The target is a bacterial DUF3568 family protein, possibly a single domain of it.

Target sequence: MPKKTFIALALLSVLVTATGCDTSLQVGDKVMGIQSGSFFFTDGTLRTQYKGASFDKTWEACEKTLKDMKALNIVKQKKISSGTMEAVMEGENVTITVEYVERDLTMVAVRIGVSGNNFASSLVHKKVKENLMKR

Starting minibinder: MEKEYLEELFDEYDEADESDEDVIEYYMLRFLLRMSPRGLLPREMKQLQKKAAASGSDEDYQQVIEYFKKHAKELVEALLKSEAQ

Predicted starting complex, target first:
Amino acid sequence: MPKKTFIALALLSVLVTATGCDTSLQVGDKVMGIQSGSFFFTDGTLRTQYKGASFDKTWEACEKTLKDMKALNIVKQKKISSGTMEAVMEGENVTITVEYVERDLTMVAVRIGVSGNNFASSLVHKKVKENLMKR
Amino acid sequence: MEKEYLEELFDEYDEADESDEDVIEYYMLRFLLRMSPRGLLPREMKQLQKKAAASGSDEDYQQVIEYFKKHAKELVEALLKSEAQ
Repeated sequence: MPKKTFIALALLSVLVTATGCDTSLQVGDKVMGIQSGSFFFTDGTLRTQYKGASFDKTWEACEKTLKDMKALNIVKQKKISSGTMEAVMEGENVTITVEYVERDLTMVAVRIGVSGNNFASSLVHKKVKENLMKR
Repeated sequence: MEKEYLEELFDEYDEADESDEDVIEYYMLRFLLRMSPRGLLPREMKQLQKKAAASGSDEDYQQVIEYFKKHAKELVEALLKSEAQ
């Protein structure tokens, strides 16, 4: 069996599937896996980039997260490649900003409260990532 | 008014299903949002969260969840005490 290094990617995912999915590389599962990058907490806002997630899918995951956490008064402004959601949780203002970085790489920034709350924002990020993985 | 809300918050948590991590995380967030601005969040809890964030491991995160579950009553008592003053 020749060692081909493939390259495989060049052979189209369809061909791998057509050859019987069977012994094939699980590129789809790993590519569909969601990874968060490093977290940066600056100026009260906790930011990271989610690899494997498009802007639209990430936006939807953030919406679902706010609803799952029963946030009140959700106000959304979505543009083509960026947007913000504002809401209230437990009397604190929550702002989530979502920005397109490149295909399958999206930035999410979470700010909770006037001065920012790292711990609470990290819980929101965790839930966003979980909601991305359910899709 | 705040005191009654905090008592209701704890009663809701106390009746919740502690085996459901999503539910526990929801209540943990609500407690955090009340405690952090008042400076009442325990240092150990903050340290556990920092460790979990740095490692990204499920095991370290579970230590945060277990800390919250074990100390939730003490946390709400601290909030109630701060409101009585």

All structures and outcomes here are computed, with each edit judged from a predicted interface rather than measured.

## Position 49

Q49H alters the binder's third helix, where Gln49 rests against target Phe119 and hydrogen-bonds to Ser122. The variant ranks worse than the parent sequence. His49 keeps both interactions and adds Asn118, while the binder shifts. The contacts do not explain the decline, though a rigid ring may fit less easily than glutamine.

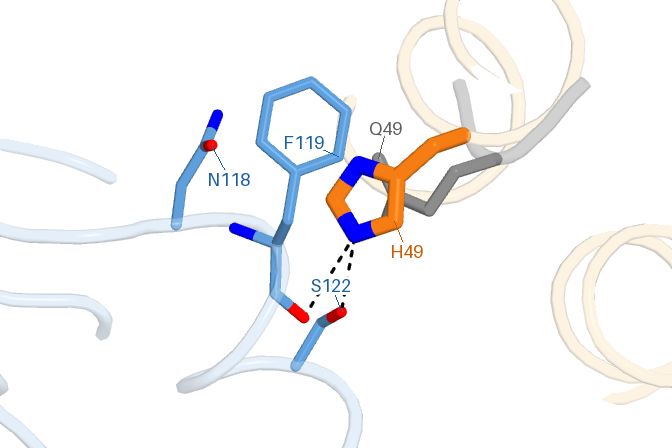
Q49H beside target Asn118, Phe119 and Ser122, with the old side chain gray, the new one orange and target residues blue. The close-ups each come from a single predicted structure, whose polar contacts are dashed; the text follows the consensus of the predictions, so the two can differ.

## Position 30

Arg30, in the binder's second helix, lies against target Glu90 and forms a salt bridge with it. With R30Q, the modelled interaction gets weaker. Gln30 still touches Glu90, but the charge pair is gone and the binder settles differently around Phe119. The positive charge probably matters beside this acidic loop.

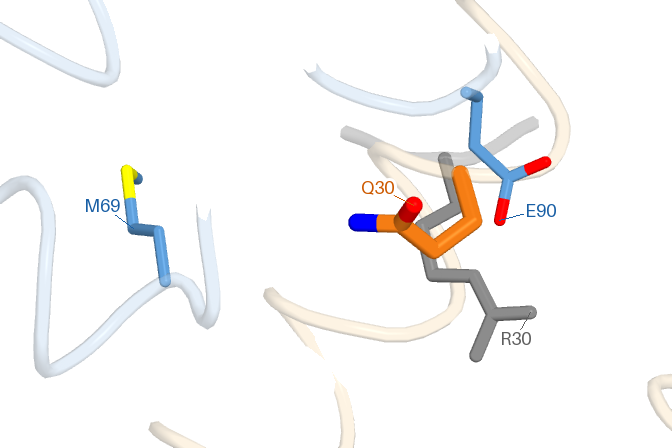
R30Q with target Met69 and Glu90.

## Positions 21, 25 and 30

E21R, E25Q and R30S all fall in the second helix. Binder Glu21 has no steady contact, Glu25 pairs with target Lys126 and Lys127, and Arg30 pairs with Glu90. This variant scores far below the parent sequence and cannot be placed reliably on the target. Removing salt bridges at two separate sites is a plausible cause, although no single edit can be blamed.

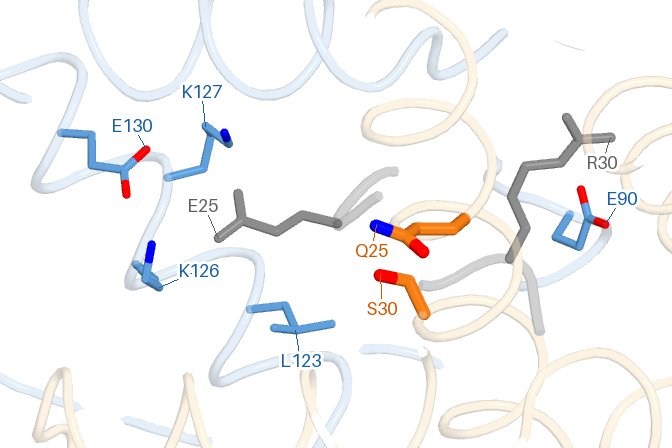
E25Q and R30S overlaid on the parent pose, near target Glu90, Lys126 and Lys127.

## Positions 22, 33 and 36

Here D22W, L33K and S36N come together. Binder Asp22 forms a salt bridge with target Lys127, Leu33 nestles against Met89, Glu90 and Glu92, and Ser36 hydrogen-bonds to Asn117. The variant ranks far worse, with no dependable binding arrangement. A charge in place of the close-fitting leucine is one suspect, but the edits are not separated here.

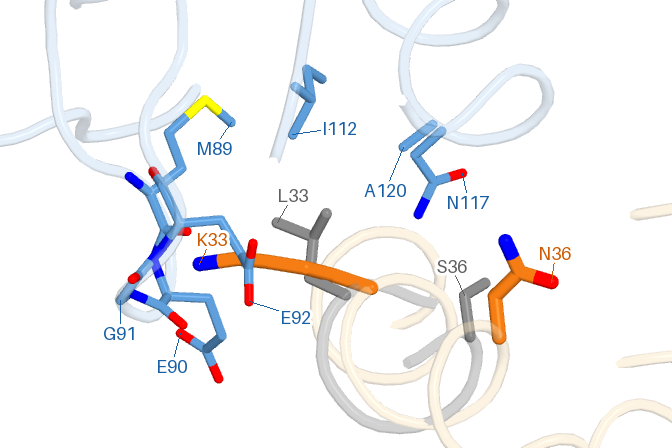
L33K and S36N overlaid on the parent pose, near target Met89, Glu90, Glu92 and Asn117.

## Position 33

L33P replaces only the binder leucine that meets target Met89, Glu90 and Glu92. The modelled interaction gets much weaker, and the binder's placement becomes uncertain. Proline offers less nonpolar reach and lacks a backbone hydrogen-bond donor, so it may also distort the main binding helix.

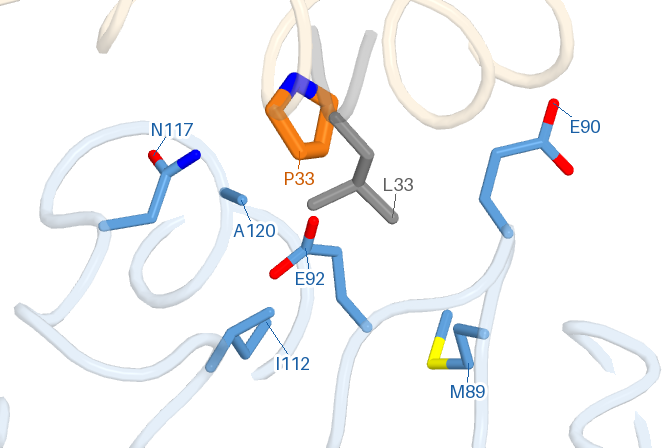
L33P overlaid on the parent pose, with target Met89, Glu90 and Glu92.

## Position 26

Binder Tyr26, on the second helix, leans on target Met69 and Lys70. The Y26W variant ranks level with the parent sequence, which is retained. Trp26 covers the same residues, while a shift of the binder trades some contacts with Phe119 for others. Either aromatic ring appears adequate.

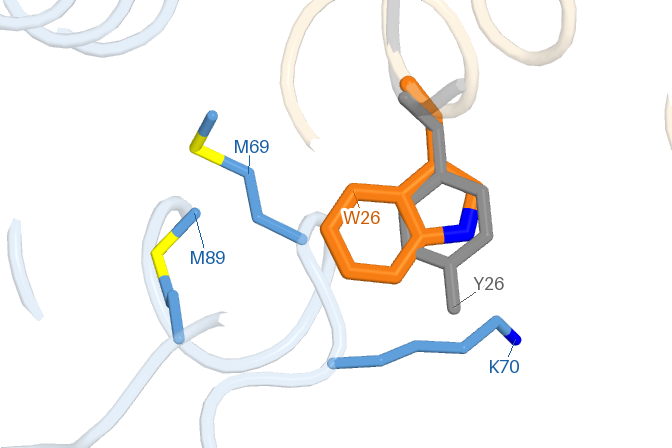
Y26W near target Met69, Lys70 and Met89, with the old binder overlaid on the new pose.

## Positions 22, 30 and 33

D22T, R30F and L33F replace the binder's salt-bridge partners for target Lys127 and Glu90, along with the leucine against Met89. The result scores far below the parent sequence, and no reliable complex emerges. Lost charge pairs and crowding by two neighbouring rings could both contribute.

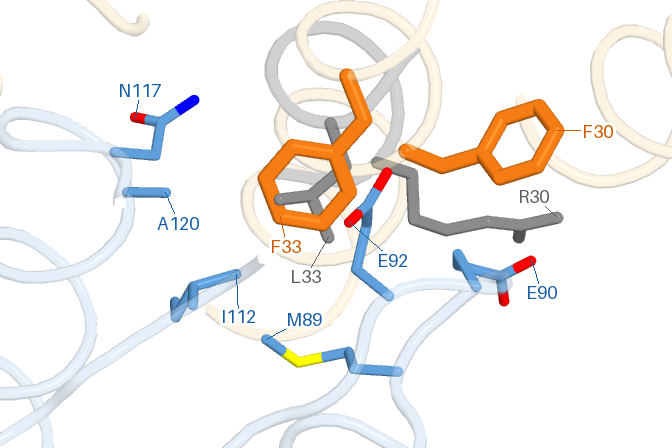
R30F and L33F with target Met89, Glu90 and Glu92.

## Position 35

M35L changes a second-helix methionine that has no steady contact with the target. The variant ranks better and becomes the parent sequence. Leu35 also stays clear of the target, so its contacts cannot explain the gain. The binder does shift, perhaps because leucine changes how its own helices fit together.

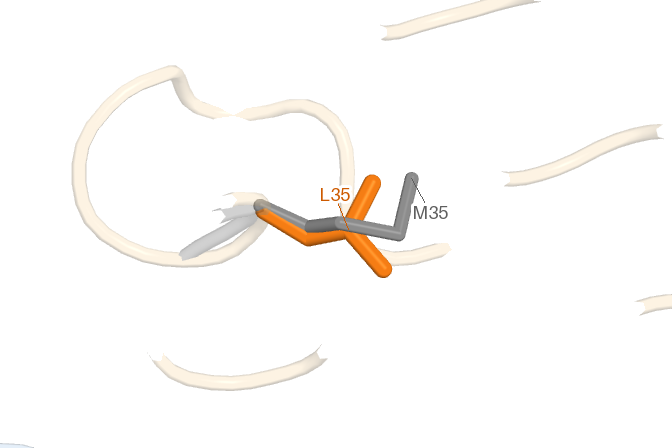
M35L with the old binder overlaid on the new pose and no target residue close enough to draw.

## Positions 32, 37 and 41

This variant combines L32I, P37T and L41A. Binder Leu32 sits against target Phe119, while Pro37 grazes Glu92 and the loop residue Leu41 grazes Phe119. The modelled interaction gets weaker. Ile32 keeps its contact and Thr37 hydrogen-bonds to Glu92, but Ala41 falls short of the target and binder Ser36 loses its bond to Asn117. Thinner nonpolar cover around Phe119 may outweigh the new bond.

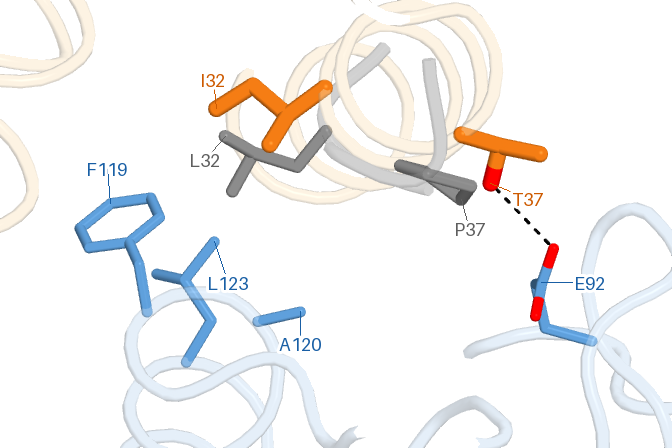
L32I and P37T with target Glu92, Phe119, Ala120 and Leu123.

## Positions 29, 34 and 61

L29M and R34I lie in the second helix, and Y61F in the fourth. Binder Leu29 touches target Met69, Met89, Ala120 and Leu123; Arg34 forms a salt bridge with Glu90; and Tyr61 meets Leu123 and Lys126. The variant scores above the parent sequence, so all three edits carry forward.

Met29 keeps leucine's partners except Met89, Ile34 lies against Glu90, and Phe61 extends its reach to Phe119 and Ser122. Better nonpolar fit along the target helix may be responsible, though the credit is shared. The salt bridge from position 34 appears dispensable in this combination, where Arg30 remains.

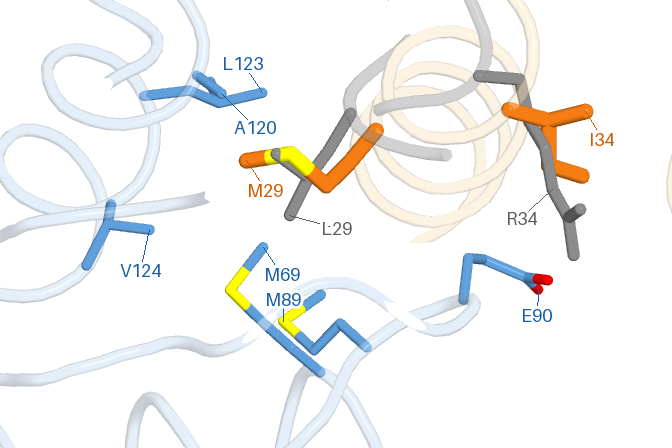
L29M and R34I with target Met69, Met89, Glu90, Ala120 and Leu123.

## Position 26 again

Y26I removes the binder ring lying against target Met69 and Lys70. It ranks worse than the parent sequence. Ile26 touches Asp68 and Met69 but no longer Lys70. Since tryptophan is tolerated here, a broad ring probably covers the methionine and the lysine's carbon chain better than a short, branched group.

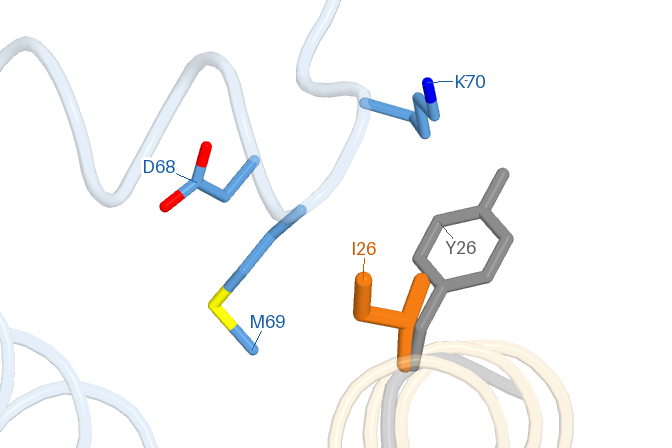
Y26I with target Asp68, Met69 and Lys70.

## Positions 22, 49 and 56

The edits are D22S, Q49L and G56Q. Binder Asp22 pairs with target Lys127 but sits near the like-charged Glu130, Gln49 touches Phe119, and the loop residue Gly56 has no steady partner. The variant scores below the parent sequence.

Ser22 hydrogen-bonds to Lys127, and Gln56 reaches Phe39 and hydrogen-bonds to Ser122. Leu49 still meets Phe119, but binder Met28, Ala52 and Phe61 lose touch with that ring, which may outweigh the additions.

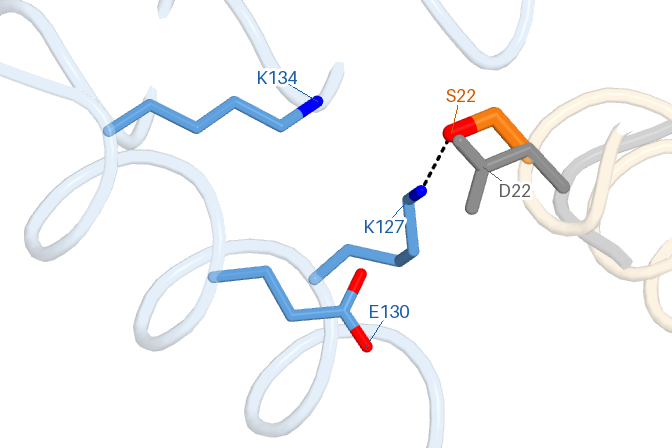
D22S with target Lys127, Glu130 and Lys134.

## Positions 22, 56 and 65

D22S and G56Q now accompany I65L. Binder Asp22 again starts out paired with target Lys127, while Gly56 and the fourth-helix Ile65 have no steady target contact. The modelled interaction gets stronger, and this variant becomes the parent sequence.

Ser22 bonds to Lys127 without putting a negative charge near Glu130, although binder Glu25 loses its own bridge to Lys127. Gln56 again engages Phe39 and Ser122, Leu65 stays off the target, and the contacts around Phe119 survive. The contrast with the previous variant suggests that Q49L hurts, that I65L helps, or both.

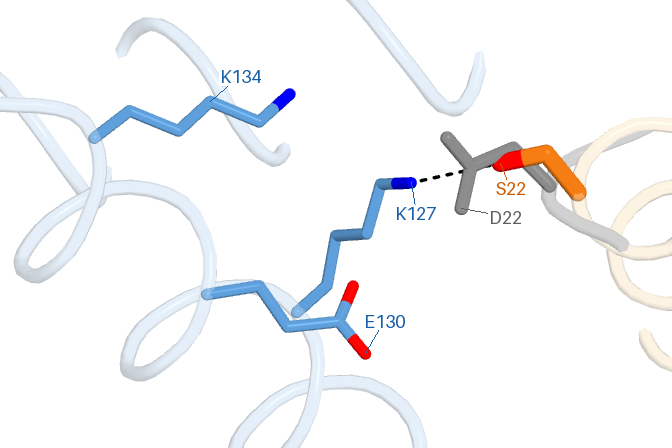
D22S beside target Lys127, Glu130 and Lys134.

## Position 33 again

L33K is tested alone at the binder leucine facing target Met89, Glu90 and Glu92. The variant ranks far worse and finds no trustworthy placement. Despite the two glutamates, this site seems to need a compact nonpolar group, probably one that fits against Met89 and the glutamates' carbon atoms. This edit may also account for the decline in its earlier combination.

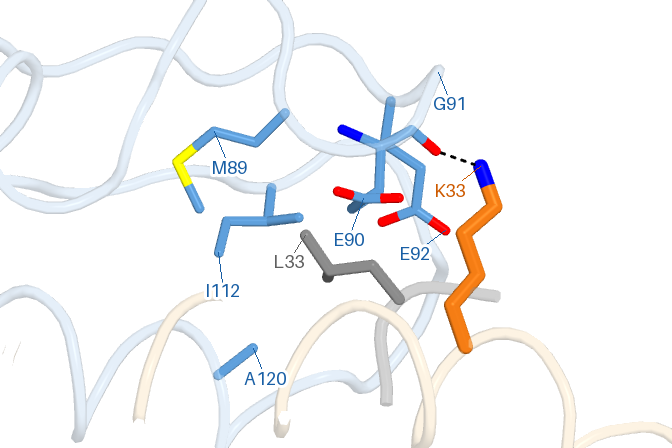
L33K with target Met89, Glu90, Glu92 and Ile112.

## Positions 25, 53 and 56

E25R, A53H and Q56R are applied together. Binder Glu25 pairs with target Lys126, Ala53 brushes Asn118, Phe119 and Ser122, and Gln56 engages Phe39 and Ser122. The variant scores far below the parent sequence.

Arg25 pairs with Glu130, leaving Lys126 to binder Asp58. His53 meets Asn118, and Arg56 keeps glutamine's contacts, but binder Met28 and Ala52 lose Phe119. Reversed charge near the target's lysines and added bulk beside Phe119 are both possible causes.

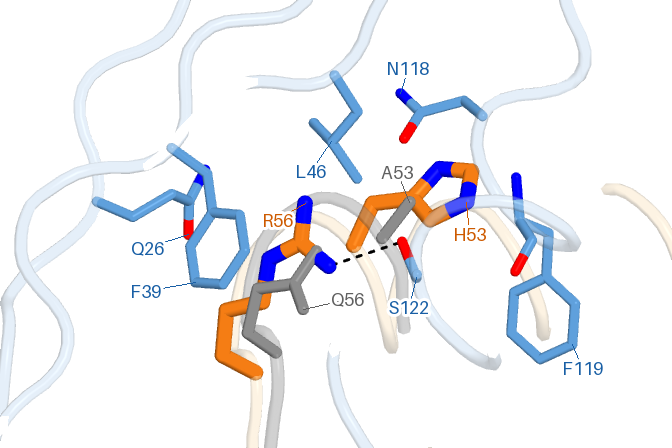
A53H and Q56R with target Phe39, Asn118, Phe119 and Ser122.

## Positions 34, 36 and 56

I34Y, S36Q and Q56H change binder Ile34, which touches target Glu90; Ser36, which skims Asn117; and Gln56, which engages Phe39 and Ser122. The modelled interaction is essentially unchanged, and the parent sequence stays. Tyr34 keeps Glu90, and Gln36 hydrogen-bonds to Asn117. His56 touches both of glutamine's partners but loses the hydrogen bond, so gains and losses may cancel.

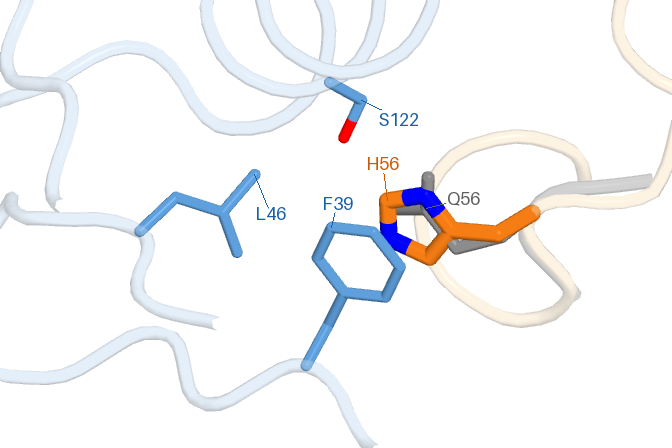
Q56H with target Phe39, Leu46 and Ser122.

## What the predictions favor

The best design carries D22S, L29M, R34I, M35L, G56Q, Y61F and I65L. It ranks far better than the start, and its interface is predicted with confidence.

Final sequence: MEKEYLEELFDEYDEADESDESVIEYYMMRFLLILSPRGLLPREMKQLQKKAAASQSDEDFQQVLEYFKKHAKELVEALLKSEAQ

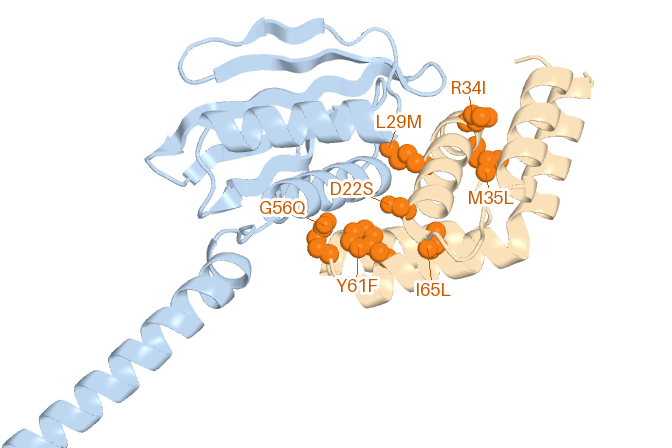
The final complex, with the target pale blue, the binder pale orange and side chains that differ from the start as orange spheres.

The predictions favor broad, mostly nonpolar cover over the target helix bearing Phe119, Ala120 and Leu123. Binder Met28, Met29, Leu32, Ala52, Phe61 and Val64 supply it, alongside Gln49, which neither tested replacement improves on. Near target Met89 and Glu90, they favor leucine at binder position 33 and arginine at 30, with Tyr5 adding a hydrogen bond to Glu90. Position 34 can be uncharged. Target Met69 and Lys70 suit an aromatic ring at binder position 26.

Around the edge, the favored design offers Glu25 to target Lys126, the neutral Ser22 to Lys127, and Gln56 to Phe39 and Ser122, although these positions were only edited in combinations. Leucine at binder position 35 helps without touching the target.

The predictions argue most clearly against lysine or proline at binder position 33, and also against glutamine at 30, isoleucine at 26 and histidine at 49. Combinations that remove the negative charge at 25 or thin the cover over target Phe119 also fare poorly, and a new hydrogen bond or salt bridge elsewhere does not reliably compensate.